Engineer: What is the target, and where does the binder sit?

Analyst: It is a Reelin domain-containing protein from the krill Meganyctiphanes norvegica, possibly just one domain. The site spans several strands and their neighbouring loops. Every structure and effect here is predicted; none comes from measurement.

Engineer: The target sequence is MWIPVSVLSWALVVGMASAHSTGAPAIACSDMTPLHGVDPQPPPSPYSLTYSEIGTGYNVVLEAAGGDSFKGFFIQAREPGTSNLIGAFNFDSSDIQYVDCSGGTNNAVTHTSSSEKTKIEVTWEPSIGFTGEAVFTASVVRAKTEFWVRQESDVIIIQS

The starting design, a 63-residue minibinder with three helices, is QSERIRRYARAYEQMDEEGKEMARRIIELLEKGGGLSDEEEVELYRLILVYFMKVEEIEEAQQ

In silico complex, binder last:
Amino acid sequence: MWIPVSVLSWALVVGMASAHSTGAPAIACSDMTPLHGVDPQPPPSPYSLTYSEIGTGYNVVLEAAGGDSFKGFFIQAREPGTSNLIGAFNFDSSDIQYVDCSGGTNNAVTHTSSSEKTKIEVTWEPSIGFTGEAVFTASVVRAKTEFWVRQESDVIIIQS
Amino acid sequence: QSERIRRYARAYEQMDEEGKEMARRIIELLEKGGGLSDEEEVELYRLILVYFMKVEEIEEAQQ
């Protein structure tokens, strides 16, 4: 009986759970060995995440210190201290693409290449009718397994 | 280091299926080593950032 490759791949991960249900091999310690040493760097990062008002929204800049660079990024806007994403981004660069998170639209941006970058500039507008606090977060890869997650900007007060 | 791996194994077990697929894909790409295409490198960097944000969210929810 032939089993499709996609079913085999999924069944090997989940089906090994049925054959190895007490210690699923896909999640055994040996299966996690490649993540050894893959851990976020401690703060502070060498990157700045700043904003300024422009029209009805904000200009948002992720920038490396002189002589430094980054190969990857992921930027969101959140209510401080929560996972609640707010607003939408826009951009005019081939270095940037959208990610739609948590059922939202255009509410996160990420890299399109792993080339070295020194500055990423986007615009952001709060959700229609949002009033409250917002903060930008950036997660940045300098190289391979050297990365920082959820670096925050200063808090924004939105009174729309 | 071994304490970190055990922490990440516990976080993995609490992930939804999307998060578990991300972890498996990260491991696959890391095991290829220096043979990644440009597209795979872009993917790896995005997955690392998103996955470890999910790990932090899970750990914060347990505090």
């Amino acid at each position: 009986m032939w089993i499709p490759v996609s079913v085999l791949s999924w069944a090997l991960v989940v089906g090994m759970a049925s054959a190895h249900s007490t210690g699923a091999p896909a999640i055994a310690c040996s299966d996690m060995t490649p993540l050894h040493g893959v851990d976020p760097q401690p703060p502070p990062s060498p990157y700045s995440l700043t904003y300024s008002e422009i029209g009805t929204g904000y200009n948002v800049v992720l920038e490396a210190a002189g002589g430094d660079s980054f190969k990857g990024f992921f930027i969101q806007a959140r209510e401080p201290g929560t996972s609640n994403l707010i607003g939408a981004f826009n951009f005019d660069s081939s270095d940037i693409q959208y990610v739609d998170c948590s059922g939202g639209t255009n509410n996160a941006v990420t890299h399109t290449s792993s080339s070295e970058k020194t500055k990423i500039e986007v615009t952001w507008e709060p959700s229609i009718g949002f009033t409250g606090e917002a903060v930008f977060t950036a997660s940045v890869v300098r190289a391979k397994t050297e990365f920082w997650v959820r670096q925050e900007s200063d808090v924004i007060i939105i009174q729309s | 280091q071994s304490e970190r791996i055990r922490r990440y194994a516990r976080a993995y077990e609490q992930m939804d299926e999307e998060g578990k697929e991300m972890a498996r894909r990260i491991i696959e790409l890391l095991e290829k080593g220096g043979g990644l295409s440009d597209e795979e490198e872009v993917e790896l960097y995005r997955l690392i950032l998103v996955y470890f944000m999910k790990v932090e969210e899970i750990e914060e929810a347990q505090q």

What does Ile27Phe/Val42Thr/Glu57Asp do?

Analyst: The modelled interaction gets stronger, making this the parent. Binder Thr42 keeps valine's backbone hydrogen bond to target His111 and adds one to the backbone of Ser114, plausibly suiting that polar loop. Phe27 keeps target Pro34 but loses Met32 and Leu35, while Asp57 switches its salt bridge from target Arg78 to Arg150. The pose shifts, and no single change can take the credit.

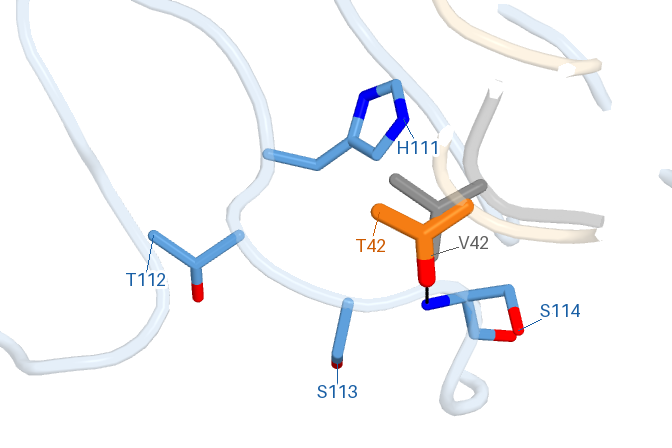
Val42Thr beside target His111, Ser113 and Ser114, with the old side chain gray, the new one orange and target residues blue. Each close-up shows one of several predicted models, with close polar atoms joined by dashes; the text counts only contacts that most of the models share.

Engineer: What about Glu13Thr/Glu31Asn/Thr42Leu?

Analyst: It is predicted to be highly damaging, leaving no reliable pose. Binder positions 13 and 31 have no stable contacts in the parent, so suspicion falls on Leu42, which is bulkier than threonine and lacks its hydroxyl.

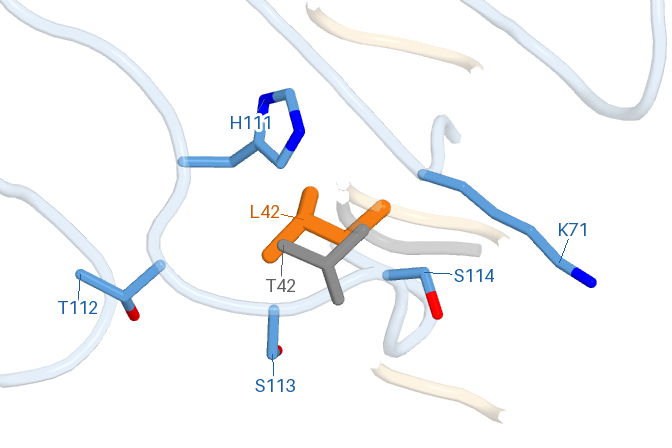
Thr42Leu overlaid on the parent's pose, near target His111, Ser113 and Ser114.

Engineer: And Glu13Arg/Phe27Leu/Glu41Leu?

Analyst: The modelled interaction gets much weaker. Binder Leu41 only grazes target Ser114, losing glutamate's hydrogen bond, which may matter. Leu27 still meets target Pro34, and Arg13 finds no lasting partner. As the pose moves, binder Tyr45 also loses its hydrogen bond to the backbone of target Lys144.

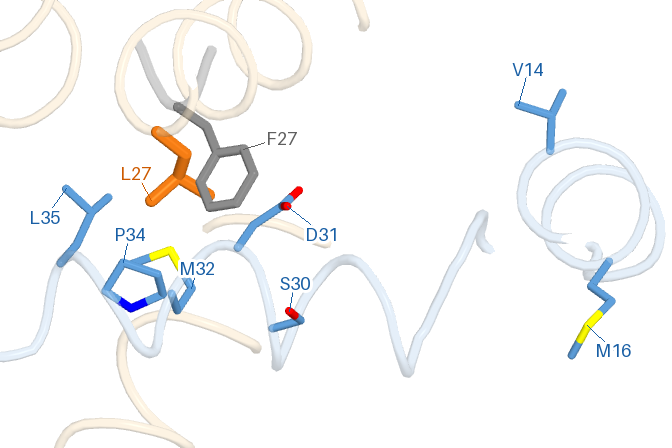
Phe27Leu with target Met32, Pro34 and Leu35.

Engineer: How does Ile26Phe/Leu49Phe/Phe52Tyr fare?

Analyst: It is expected to hurt badly, and the binder cannot be placed with confidence. In the parent, Leu49 nestles among target Phe73, Phe74, Ser139, Val140, Val141 and Phe147; Ile26 and Phe52 both touch target Leu35. All three side chains grow, so crowding is plausible.

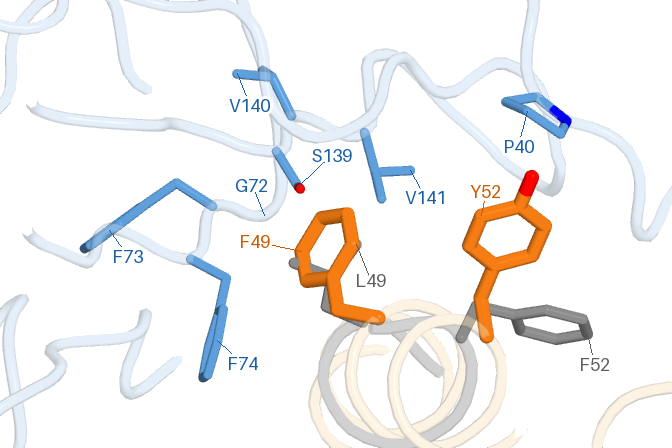
Leu49Phe/Phe52Tyr with target Pro40, Phe73, Phe74 and Val141.

Engineer: What happens with Arg4Gln/Met53Gln/Glu56Arg?

Analyst: The modelled interaction weakens sharply, with no dependable pose. The changes remove binder Arg4's salt bridge to target Asp39, put a polar group where Met53 meets target Phe74, and bring a positive charge toward target Arg150. Any of these could contribute.

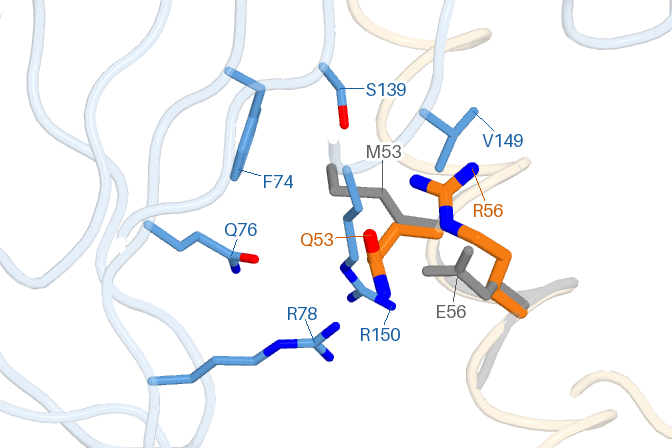
Met53Gln/Glu56Arg overlaid on the parent's pose, near target Phe74 and Arg150.

Engineer: And Glu56Met alone?

Analyst: This is predicted to be advantageous and becomes the parent. Binder position 56 gives up its salt bridge to target Arg150 but still lies against it, in a shifted pose. Methionine may suit arginine's hydrocarbon stem, while nearby binder acids still pair with its charge.

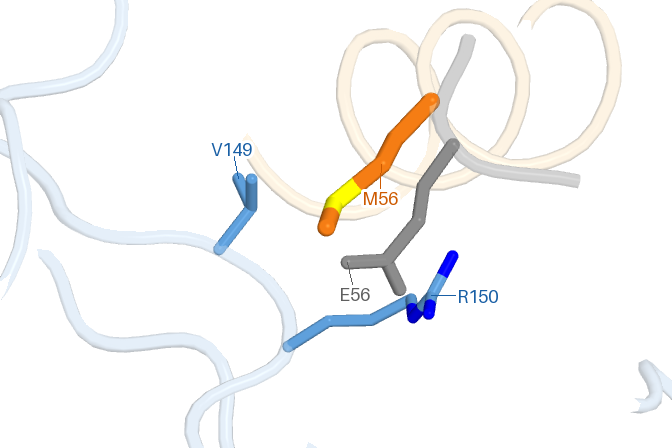
Glu56Met beside target Val149 and Arg150.

Engineer: What does Arg6Gly/Leu30Met/Glu60Tyr do?

Analyst: The modelled interaction gets weaker. Binder Tyr60 trades a salt bridge with target Arg150 for a hydrogen bond to the backbone of Gly81, and Met30 moves from target Trp10 to Val38 and Lys144. Binder Asp57 also loses the parent's salt bridge to target Arg78. Position 6 has no regular partner, though glycine could loosen its helix.

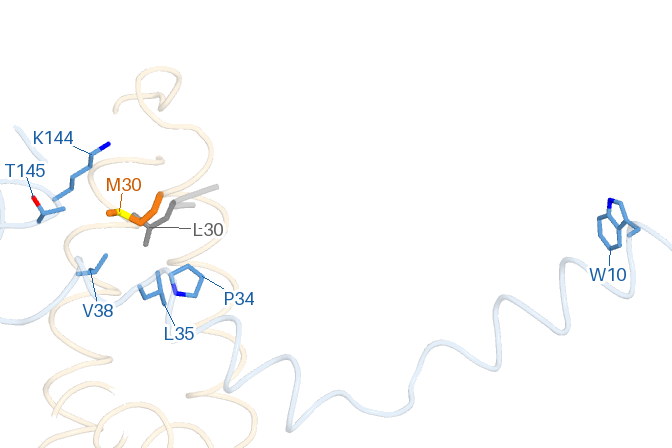
Leu30Met with target Trp10, Val38 and Lys144.

Engineer: How about Tyr45Leu?

Analyst: It is predicted to be tolerated, with little difference, so the parent stays. Binder Leu45 retains target Lys71, Ser114, Val141 and Lys144, losing Ala143 and the hydrogen bond to Lys144's backbone. Nonpolar bulk may be enough here, although the shifted pose also adds a salt bridge from binder Glu41 to target Lys71.

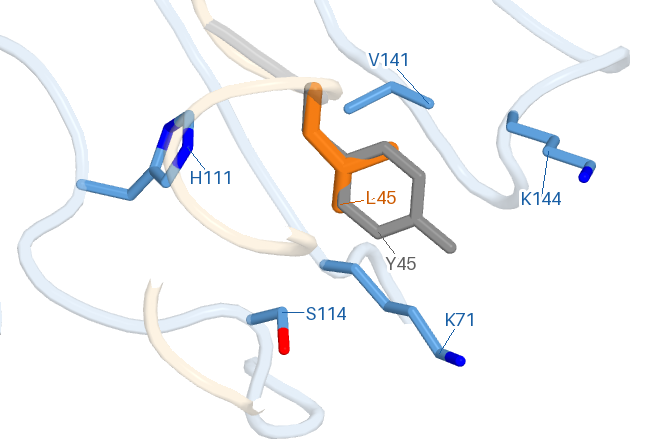
Tyr45Leu near target Lys71, Val141 and Lys144, with the old binder overlaid on the new pose.

Engineer: And Tyr8Leu/Leu49Glu/Phe52Leu?

Analyst: Severe damage is predicted, and no convincing pose emerges. Binder Glu49 would bury a charge among mostly nonpolar target residues, which is usually costly. The variant also removes Tyr8's hydrogen bond to target Asp39 and the Phe52 ring that lies against target Val38, Pro40 and Phe147.

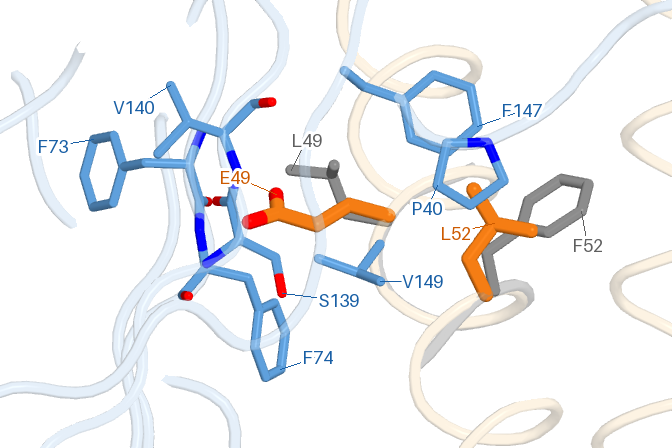
Leu49Glu/Phe52Leu overlaid on the parent's pose, near target Pro40, Phe73, Phe74 and Phe147.

Engineer: What about Glu41Leu/Arg46His/Leu49Gln?

Analyst: This is expected to hurt greatly, with the binder's placement uncertain. Gln49 is uncharged but may still be too polar for the target's hydrophobic patch. The variant also removes Glu41's hydrogen bond to target Ser114 and replaces Arg46, which rests on target Thr110.

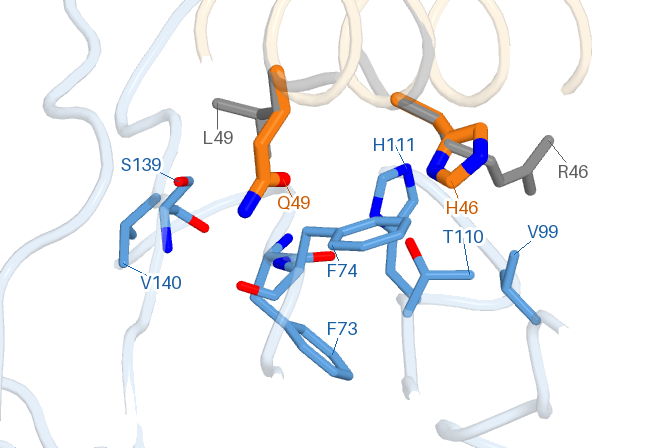
Leu49Gln/Arg46His overlaid on the parent's pose, near target Phe73, Phe74 and Thr110.

Engineer: How does Gln1Asn/Arg6Leu/Glu13Pro fare?

Analyst: The modelled interaction weakens. These binder positions hardly reach the target before or after, so their contacts explain little. Proline may distort the first helix, and binder Ile26 and Tyr51 both lose touch with target Leu35.

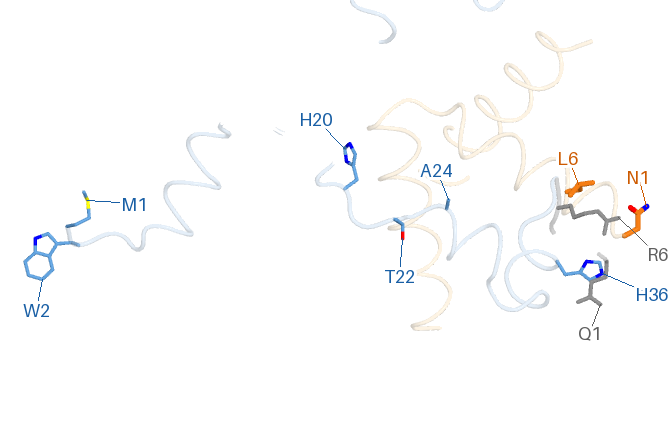
Gln1Asn/Arg6Leu with target Met1, Trp2 and His36.

Engineer: And Asp57His?

Analyst: That is predicted to be damaging. Binder Asp57 bridges target Arg78 and Arg150, whereas histidine merely brushes Ser83 and Arg150 in an altered pose. As a lone change, it suggests that this pair of arginines favors a negative charge.

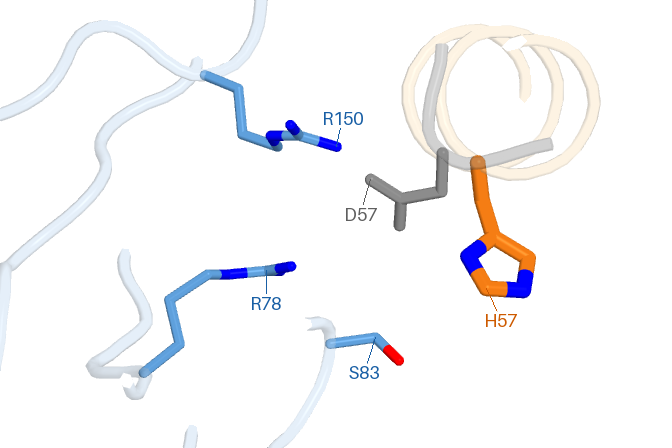
Asp57His with target Arg78, Ser83 and Arg150.

Engineer: What happens with Arg4Glu/Phe27Leu/Tyr45Phe?

Analyst: It is expected to hurt. Binder Glu4 puts like charges together at target Asp39, replacing a salt bridge, and is a likely contributor. The pose shifts, with Leu27 leaving target Pro34 for Val14, Met16 and Leu35. Phe45 loses the same target contacts as the tolerated leucine, so it is less suspect.

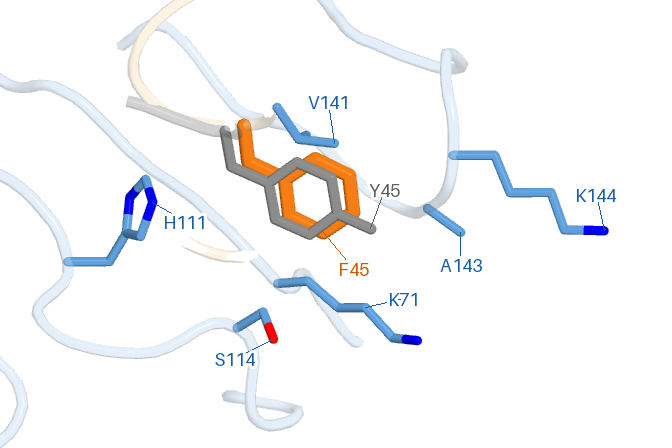
Tyr45Phe with target Lys71, Ala143 and Lys144.

Engineer: And Arg4Phe/Phe27Ile/Phe52Leu?

Analyst: The modelled interaction becomes far weaker. Binder Phe4 touches target Val38, Asp39 and Pro40 but cannot form a salt bridge, and Ile27 has no consistent partner. Leu52 keeps target Phe147 and gains Val149, but loses Val38 and Pro40. The pose moves and binder Leu49 loses target Val140 and Phe147, suggesting a less snug central fit.

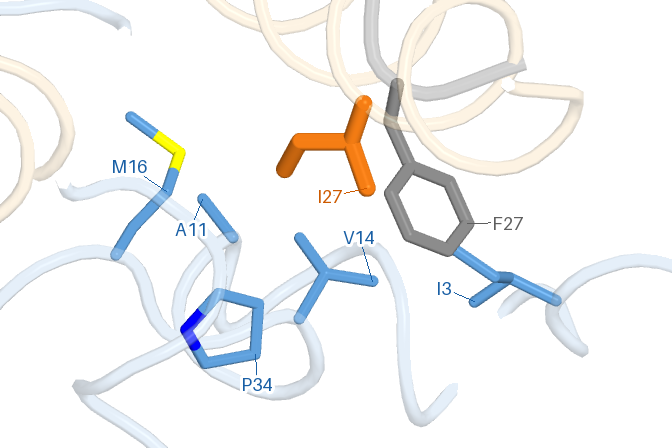
Phe27Ile with target Val14, Met16 and Pro34.

Engineer: What does Tyr12Phe/Arg46Leu/Leu49Asn do?

Analyst: It is predicted to be very damaging. In a shifted pose, binder Asn49 loses target Phe73, Phe74, Val140 and Val141, while Phe12 loses target Met32. Leu46 takes over part of the hydrophobic patch, apparently without making up for the smaller, polar residue at 49.

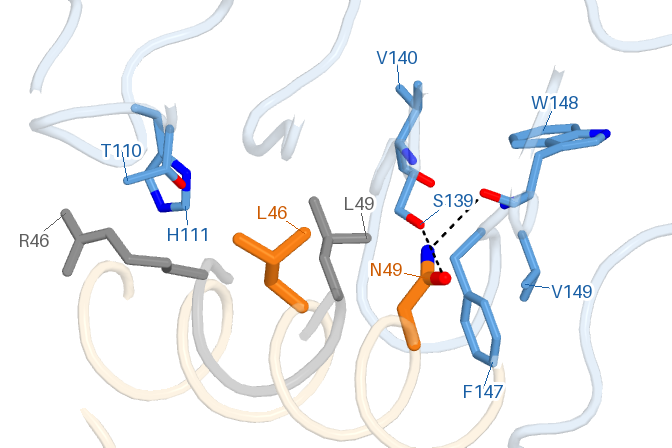
Leu49Asn/Arg46Leu with target Thr110, His111, Ser139 and Phe147.

Engineer: How about Ala9Asn/Phe52Leu/Asp57Ser?

Analyst: Expect it to hurt considerably; no trustworthy pose is found. Binder Ser57 lacks the charge to pair with target Arg78 and Arg150, and Leu52 offers less surface than phenylalanine. Position 9 has no firm contact in the parent, but asparagine suits helices less than alanine does.

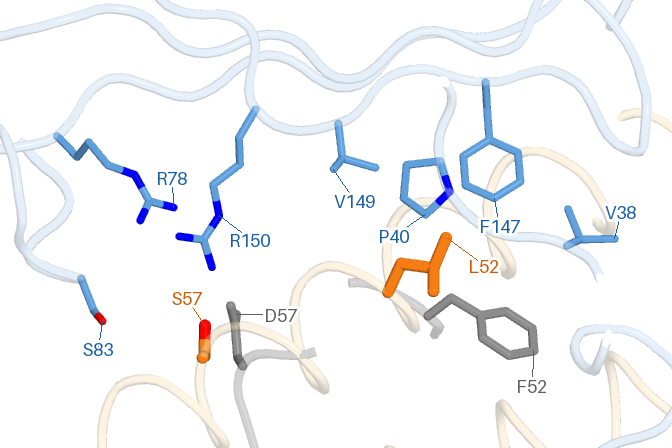
Phe52Leu/Asp57Ser with target Pro40, Arg78, Phe147 and Arg150.

Engineer: And Tyr8His/Met53Val/Glu60Asp?

Analyst: The modelled interaction strengthens, so this becomes the parent. Binder His8 gives up the hydrogen bond to target Asp39 and rests on Thr33. Val53 keeps target Phe74 and Arg150 but drops Gln76, and Asp60 preserves the salt bridge to Arg150. Shorter side chains may let the third helix settle better: in the new pose, binder Met56 gains target Val149 and Asp57 gains Ser83. The individual contributions are unresolved.

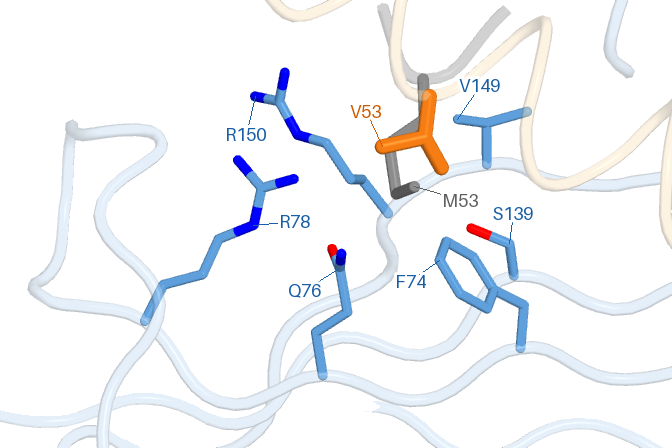
Met53Val with target Phe74, Gln76 and Arg150.

Engineer: Which design comes out best overall?

Analyst: The one carrying Tyr8His/Ile27Phe/Val42Thr/Met53Val/Glu56Met/Glu57Asp/Glu60Asp. Its predicted interaction is much stronger than the starting design's, with a confidently modelled interface. Its sequence is QSERIRRHARAYEQMDEEGKEMARRIFELLEKGGGLSDEEETELYRLILVYFVKVMDIEDAQQ

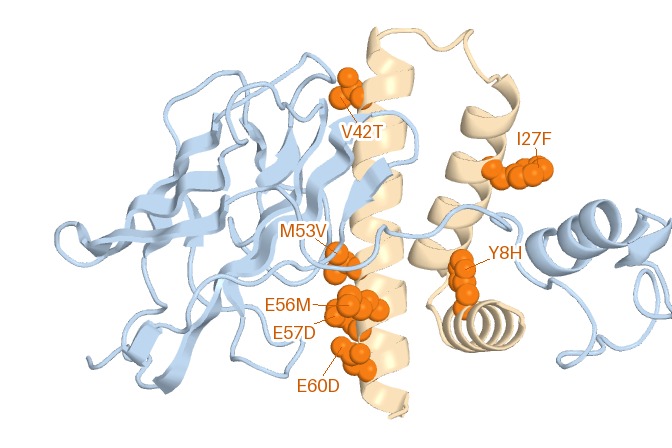
The final complex, with the target pale blue, the binder pale orange and side chains differing from the start as orange spheres.

Engineer: So what does this target want from a binder?

Analyst: The predictions favor a third helix with a nonpolar middle and polar ends. Binder Leu49 fills the patch around target Phe73, Phe74, Val141 and Phe147, while Phe52 covers Val38, Pro40 and Phe147. Every variant replacing either does much worse in the models, though always with other changes present. Position 45 accepts tyrosine or leucine, valine fits at 53, and methionine beats glutamate at 56.

At the ends, they favor an acid at binder 57 facing target Arg78 and Arg150 and, less certainly, another at 60, plus hydrogen-bonding Glu41 and Thr42 beside target Ser114. On the first helix, Arg4 complements target Asp39. The things to avoid appear to be polar or larger residues at 49, a smaller one at 52, leucine at 41 or 42, like charges facing target Asp39 or Arg150, and proline or glycine within the first helix.